# Antibody Fv design against a DNA-binding protein from Alphaproteobacteria

Target: MMKLRTAAQYCDLAPANFMREVAAGRLSLPVQLGGDDHWDREALDLDLSRLSGAVDDWRKDQPGLAAA

Starting Fv, with each chain numbered sequentially: VH: EVQLVESGGGLVQPGGSLRLSCAASGFTISDYSMVWVRQAPGKGLEWVAFIDGEDGDQYYADTMKGRFTISRDNSKNTLYLQMNSLRAEDTAVYYCTRLSYTTFTYDVWGQGTLVTVSS VL: DIQMTQSPSSLSASVGDRVTITCSASSSINVVYWYQQKPGKSPKPWIYRTSNLESGVPSRFSGSGSGTDFTLTISSLQPEDFATYYCQHNDYPISTFGQGTKVEIK

A model of the two together, with the target as the first chain:
Amino acid sequence: MMKLRTAAQYCDLAPANFMREVAAGRLSLPVQLGGDDHWDREALDLDLSRLSGAVDDWRKDQPGLAAA
Amino acid sequence: EVQLVESGGGLVQPGGSLRLSCAASGFTISDYSMVWVRQAPGKGLEWVAFIDGEDGDQYYADTMKGRFTISRDNSKNTLYLQMNSLRAEDTAVYYCTRLSYTTFTYDVWGQGTLVTVSS
Amino acid sequence: DIQMTQSPSSLSASVGDRVTITCSASSSINVVYWYQQKPGKSPKPWIYRTSNLESGVPSRFSGSGSGTDFTLTISSLQPEDFATYYCQHNDYPISTFGQGTKVEIK
């Protein structure tokens, strides 16, 4: 679960651009956690997959380079 | 209790100026994007001006550019709309409102303040 | 710029009737937002992201649509439902409202 700045950074968007994508319905709404709005990482992953046109493919879950 | 209260409306001649205030209580205005929306008598809602809660950037409808200025005073928890070069077409009830980050609707509205621009 | 056009501009219906309000966008969009405004009052948020009811909105209200055509439906009109309903496109930071649909009860 990620607050606004972390969620925007996760999507590689400036906060204002992240907000535009949420308002437009392309990214999921937050949920309340601890009295604040938080975005679920899996929900954003699914949103990004739809936007990129990626198809479900079990091979995409295979390990790639995980090093920083 | 979350509340917005507008003030500063009144009768003004064309070419005149007016400053509207919007006092917030129950929340901190700098934590939110804030919006001015107007409604001419018997007409619909029109977006006027917006101040971004994250970066403080300001945005205006094309017809208000250069004439209207949105600002906030965080120490007073108050939003402002400075209106210059007023025209008859600016006659409306002016609402301040807040963008909800939960639903992305404008969730809190003041009662509105009437601005009448008339000779 | 996205234009939002509501239809009808006004309607009159009886208690218990099914009422449908249409909102058309000038080009394809993903979601719309709806507001209710009663005479002499400020607007209230009503439906967000096309189909989600705001807290306290009666279940007789529903929203649907995609692309350019969106609807707000009242399954069984009640006396407290007479108001003007506005659709909105939110292209943060800019918003565009429809011209409104006035619902009157006879």

All structures and binding outcomes here are predicted by computer, not measured.

## Candidate 1

The changes are VH Y101->Q, T102->G and F104->Y, with VL Y33->T. Initially, VH Y101 touches target M19, VH T102 hydrogen-bonds to target D37, and VH F104 covers target M19, V22, A23 and L29. VL Y33 hydrogen-bonds to the target's A23 backbone.

The set is predicted to destabilize the complex greatly, leaving the starting design as the incumbent. VH Y104 still packs well, but VH Q101 and G102 only graze the target and VL T33 loses contact. The lost packing and hydrogen bonds probably share the blame.

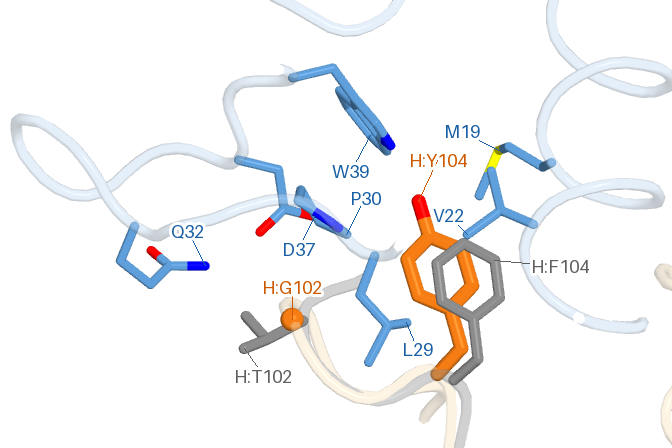
VH F104->Y and T102->G near target M19, V22 and D37, with old side chains gray, new ones orange and target residues blue. The close-ups each come from a single predicted structure, whose polar contacts are dashed; the text follows the consensus of the predictions, so the two can differ.

## Candidate 2

VL V31->Y replaces a small side chain lying against target A24 and G25. This is predicted to be severely damaging, and the incumbent stays. The tyrosine cannot be placed reliably, so the explanation is tentative: the spot may be too tight for a ring.

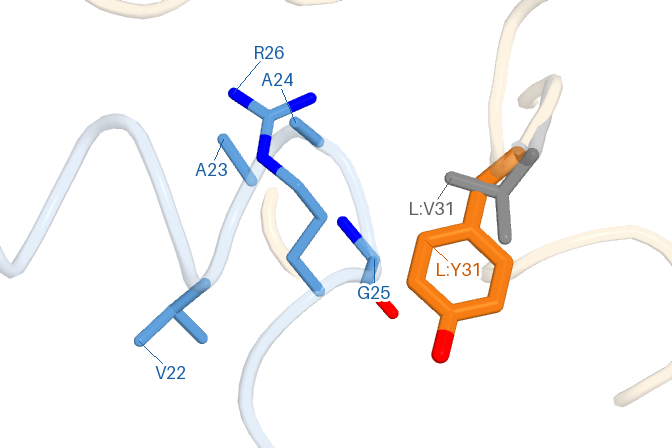
VL V31->Y, overlaid on the earlier design's pose, beside target A24 and G25.

## Candidate 3

This candidate combines VH G53->S, D55->E and F104->M with VL N30->L. VH G53 and D55 have no lasting contacts, VH F104 covers the hydrophobic patch around target V22, and VL N30 brushes target A24, G25 and R26.

The combination is predicted to stabilize the complex and becomes the incumbent. The longer VH E55 reaches target R5 for a salt bridge, and VL L30 packs against target R26. VH M104 keeps target M19, V22 and A23 but gives up L29, while VH S53 makes no contact. The new interactions plausibly help, though none is tested alone.

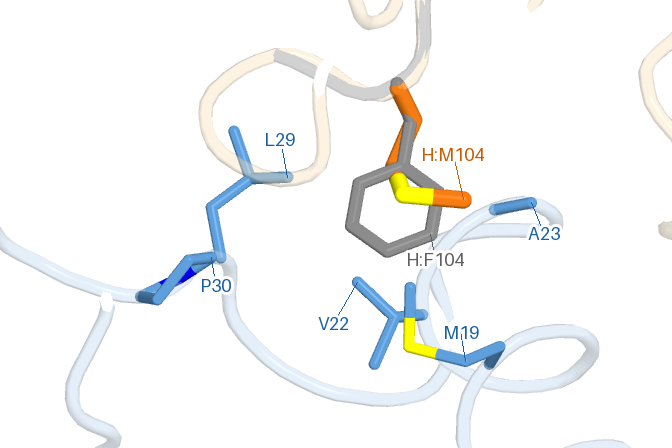
VH F104->M beside target M19, V22, A23 and L29.

## Candidate 4

VL L30->E and V31->W replace the residues resting on target R26 and on target A24 and G25, respectively. A large destabilization is predicted, and the pair is dropped.

Both new side chains make only glancing contact, and VL Y33 loses its hydrogen bond to target A23. As with tyrosine, bulk at VL 31 may prevent a close fit, although removing the leucine could also matter.

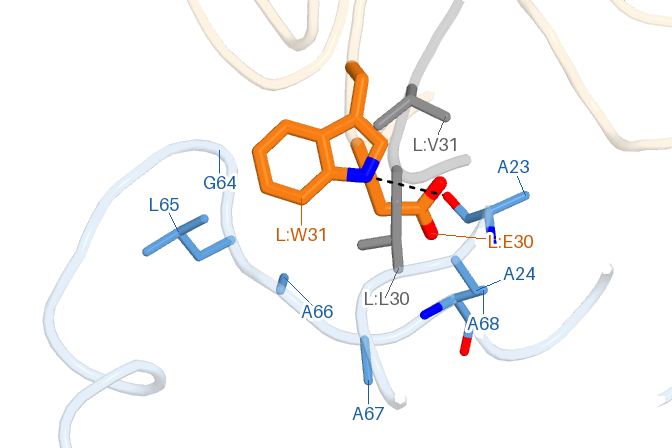
VL V31->W and L30->E near target A23 and A24.

## Candidate 5

VL R49->W replaces an arginine that hydrogen-bonds to the backbone of target V22 and L27 and lies against target G25 and L29. The change is predicted to be highly damaging, so the incumbent stands.

Tryptophan packs along the target loop and keeps the bond to V22, but the bond to L27 disappears and the binder shifts. Its rigid ring probably suits these backbone groups less well than a flexible donor does.

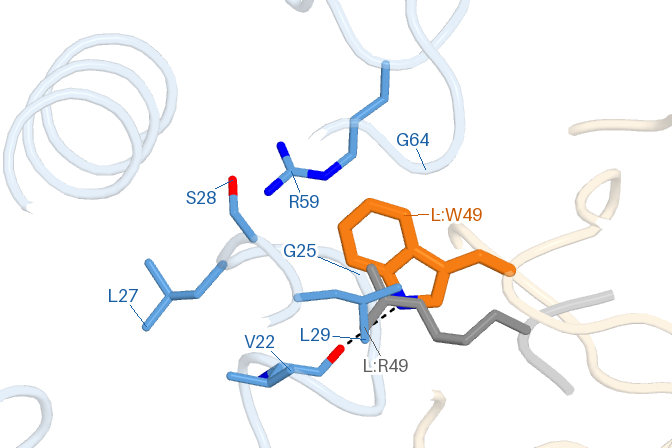
VL R49->W beside target V22, G25, L27 and L29.

## Candidate 6

Here VH E54->Q accompanies VL Y33->W. The glutamate touches target L4 and forms a salt bridge and a backbone hydrogen bond with target R5; the tyrosine bonds to the target's A23 backbone.

The pair is predicted to be tolerated, without displacing the incumbent. VH Q54 retains only target L4, VL W33 packs against target A23, and VH M104 gains target L29. Added packing may offset the lost polar interactions.

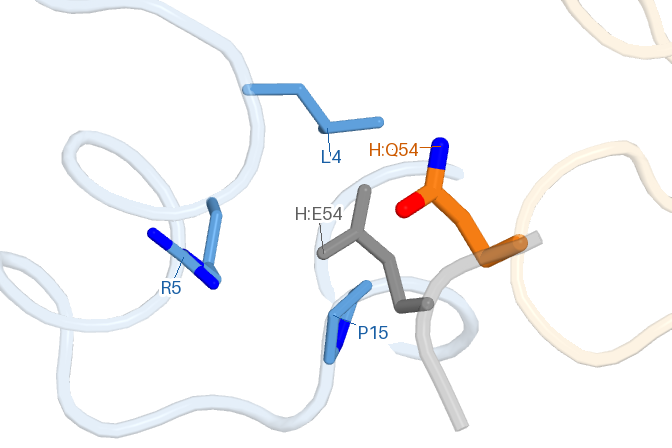
VH E54->Q near target L4, R5 and P15.

## Candidate 7

VH Y32->K and VL E54->L alter two residues with no persistent target contact. Together they are predicted to be advantageous, and both enter the incumbent.

VH K32 forms a salt bridge with target D37, while VL L54 makes no contact. VH Y101 gains packing on target D37, and VH T102 trades hydrogen bonds to target Q32 and D37 for packing on P30. Charge pairing is a likely contributor, but the lysine is not tested separately.

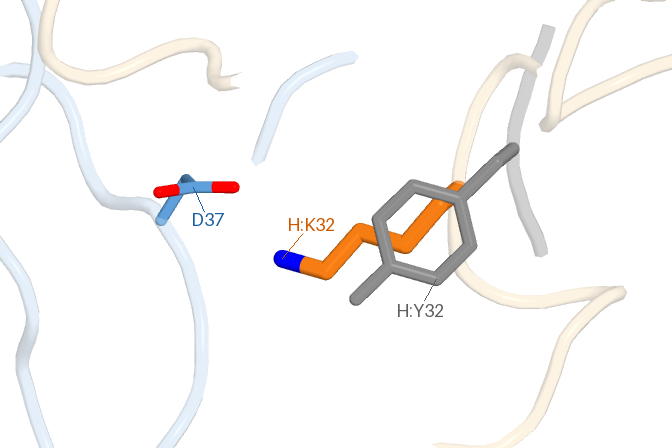
VH Y32->K near target D37.

## Candidate 8

VH I29->V shortens a residue that does not engage the target. Predicted stability is essentially unchanged, and isoleucine stays. Valine makes no contact either, which probably explains the indifference.

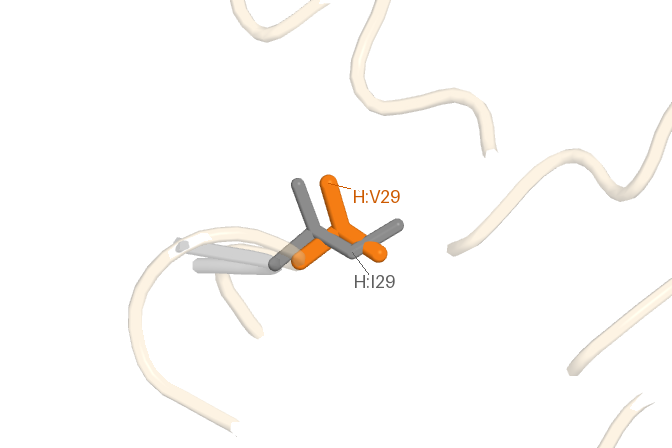
VH I29->V, with no target residue near enough to draw.

## Candidate 9

VH E54->D shortens the acid that touches target L4 and pairs with target R5. The change is predicted to be neutral and is not adopted. Aspartate scarcely reaches target R5. Together with the glutamine variant, this suggests a dispensable bridge, perhaps because VH E55 serves the same arginine.

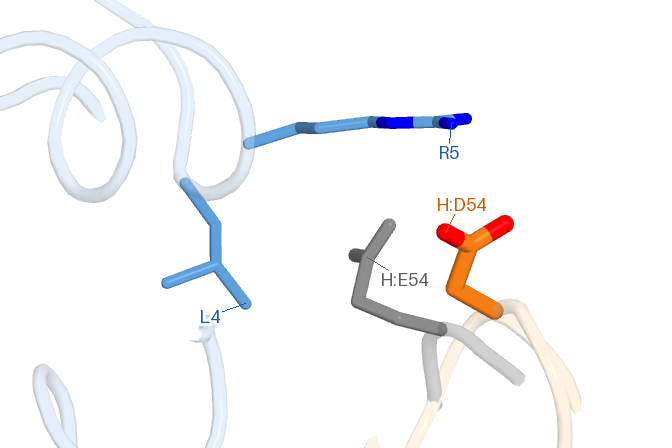
VH E54->D near target L4 and R5.

## Candidate 10

The changes are VH K32->E and Y101->L, with VL V31->I and Y48->L. In the incumbent, VH K32 pairs with target D37 and VH Y101 touches target M19 and D37. VL V31 meets target A24 and G25, and VL Y48 rests on target L29.

This set is predicted to destabilize the complex and is discarded. VL I31 preserves its contacts, but VH L101 keeps only target M19 and VL L48 hardly reaches target L29. The salt bridges from VH 32 and 55 vanish. These losses probably outweigh the hydrogen bonds that VH T102 regains.

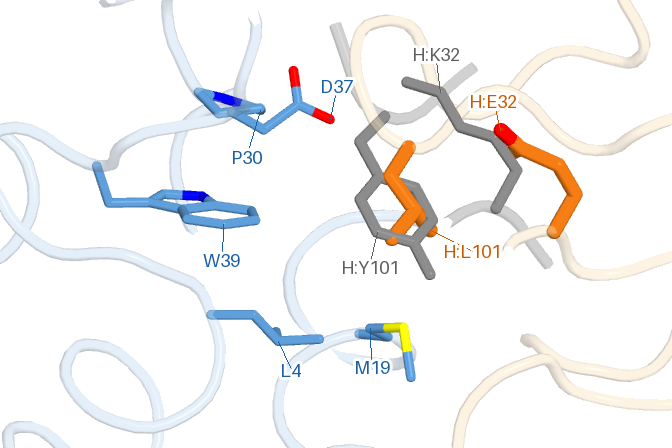
VH Y101->L and K32->E near target M19 and D37.

## Candidate 11

VH Y101->R joins VL R49->Y, Y92->G and P93->V. Beforehand, VH Y101 touches target M19 and D37, VL R49 grips the target's V22 and L27 backbone, VL Y92 covers target A16, M19 and R20, and VL P93 has no steady contact.

The prediction is heavy damage, so the incumbent remains. VL Y49 reproduces the arginine's contacts and VL V93 reaches target R20. However, VL G92 barely meets the helix, VH R101 keeps only target M19, and the VH E55 bridge breaks. Losing the two original tyrosines is a plausible cause.

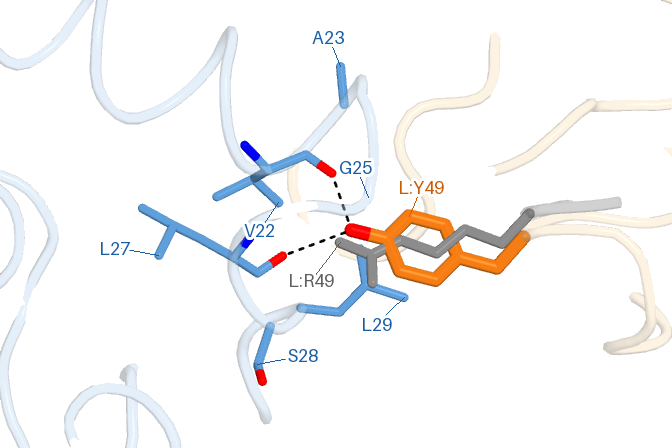
VL R49->Y beside target V22, G25, L27 and L29.

## Candidate 12

VH T102->S and M104->F come with VL R49->K and Y92->P. VH T102 rests on target P30 and VH M104 on target M19, V22 and A23. VL R49 supplies its backbone bonds, and VL Y92 spans target A16, M19 and R20.

The complex is predicted to be much less stable, and nothing is kept. VH S102 bonds to target D37 and VH F104 adds target L29, but VL K49 loses both backbone bonds and VL P92 leaves target A16 and M19. The VL losses probably dominate; positive charge alone does not preserve the arginine's contacts.

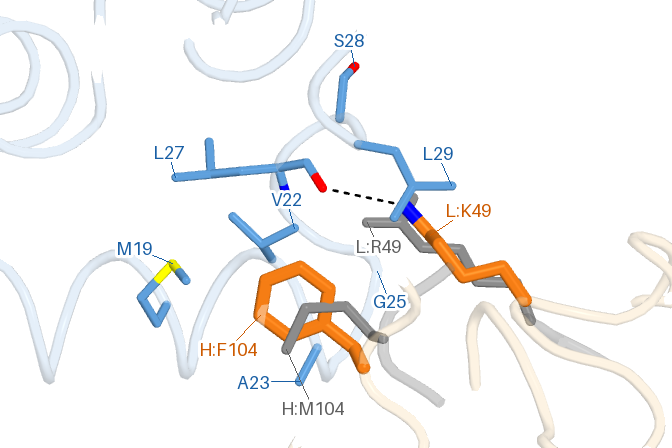
VL R49->K and VH M104->F near target V22, L27 and L29.

## Candidate 13

VH S33->D alters a residue without steady target contact. It is predicted to stabilize the complex and joins the incumbent. The aspartate makes no contact itself, though VH Y101 now reaches target L4. The effect may be indirect, and the contacts do not fully explain it.

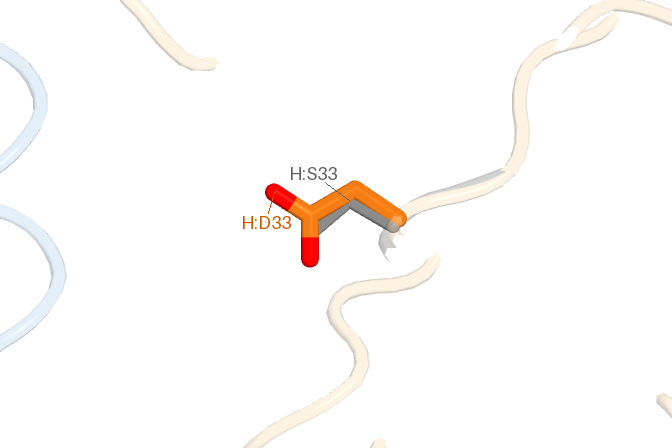
VH S33->D, with no target residue within drawing range.

## Candidate 14

VH Y101->D replaces a ring spanning target L4, M19, P30 and D37. This is predicted to be strongly destabilizing, so tyrosine stays. Aspartate touches only target D37, placing like charges together, and VH T102 loses target P30. Repulsion and lost hydrophobic packing probably both contribute.

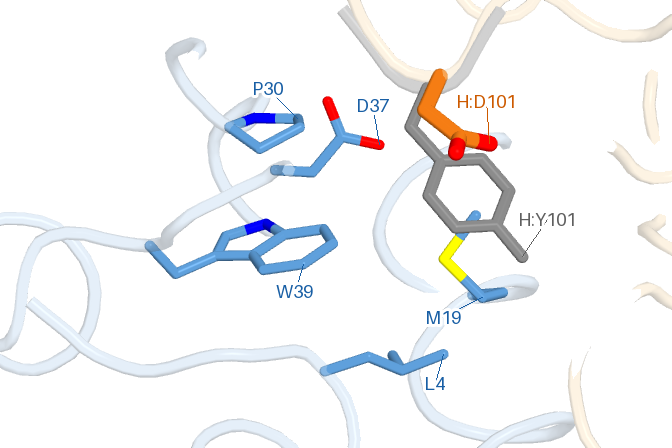
VH Y101->D among target L4, M19, P30 and D37.

## Candidate 15

VL Y92->F removes the hydroxyl from a residue that covers target A16, M19 and R20 and has a backbone hydrogen bond with R20. The change is predicted to be tolerated, with no clear gain, and the incumbent holds. Phenylalanine keeps the same packing, although that bond and the VH Y101 contact with target L4 disappear. The ring appears to matter more than the hydroxyl.

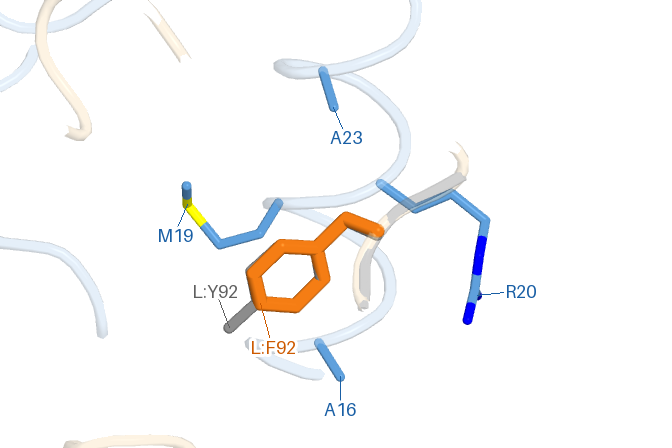
VL Y92->F beside target A16, M19 and R20.

## What the predictions favor

Candidate 13 is best overall, with a confidently modelled interface and a predicted complex far more stable than at the start. It carries VH Y32->K, S33->D, G53->S, D55->E and F104->M, plus VL N30->L and E54->L.

Final sequence: VH: EVQLVESGGGLVQPGGSLRLSCAASGFTISDKDMVWVRQAPGKGLEWVAFIDSEEGDQYYADTMKGRFTISRDNSKNTLYLQMNSLRAEDTAVYYCTRLSYTTMTYDVWGQGTLVTVSS VL: DIQMTQSPSSLSASVGDRVTITCSASSSILVVYWYQQKPGKSPKPWIYRTSNLLSGVPSRFSGSGSGTDFTLTISSLQPEDFATYYCQHNDYPISTFGQGTKVEIK

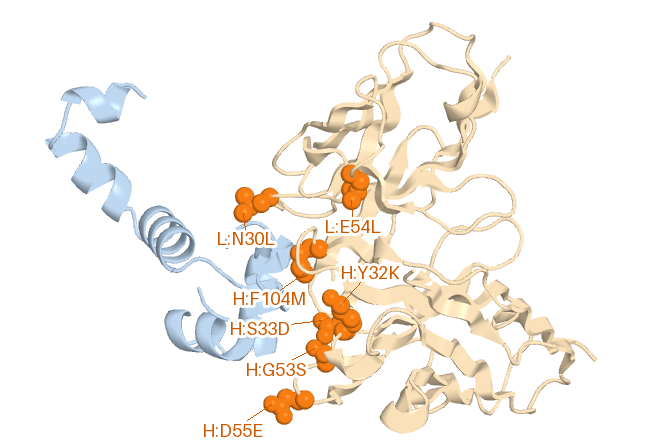
The final complex, with the target pale blue, the binder pale orange and side chains that differ from the start as orange spheres.

The predictions favor hydrophobic cover around target M19: tyrosine at VH 101, an aromatic ring at VL 92, and a side chain such as methionine at VH 104. Along the neighboring target loop, they favor compact valine at VL 31, with VL L30 and Y48 packing on target R26 and L29. Arginine at VL 49 bonds to the target backbone; tyrosine can mimic those contacts, but appears only in an unfavorable combination.

Acids complement the target's arginines, with VH E54 and E55 at R5 and VL D91 at R20, although VH 54 tolerates change. VH K32 and D33 belong to the favored design, yet neither has a steady target contact in the final model.

The predictions argue against large rings at VL 31, tryptophan at VL 49, stripping the ring from VL 92, and an acid at VH 101 beside target D37.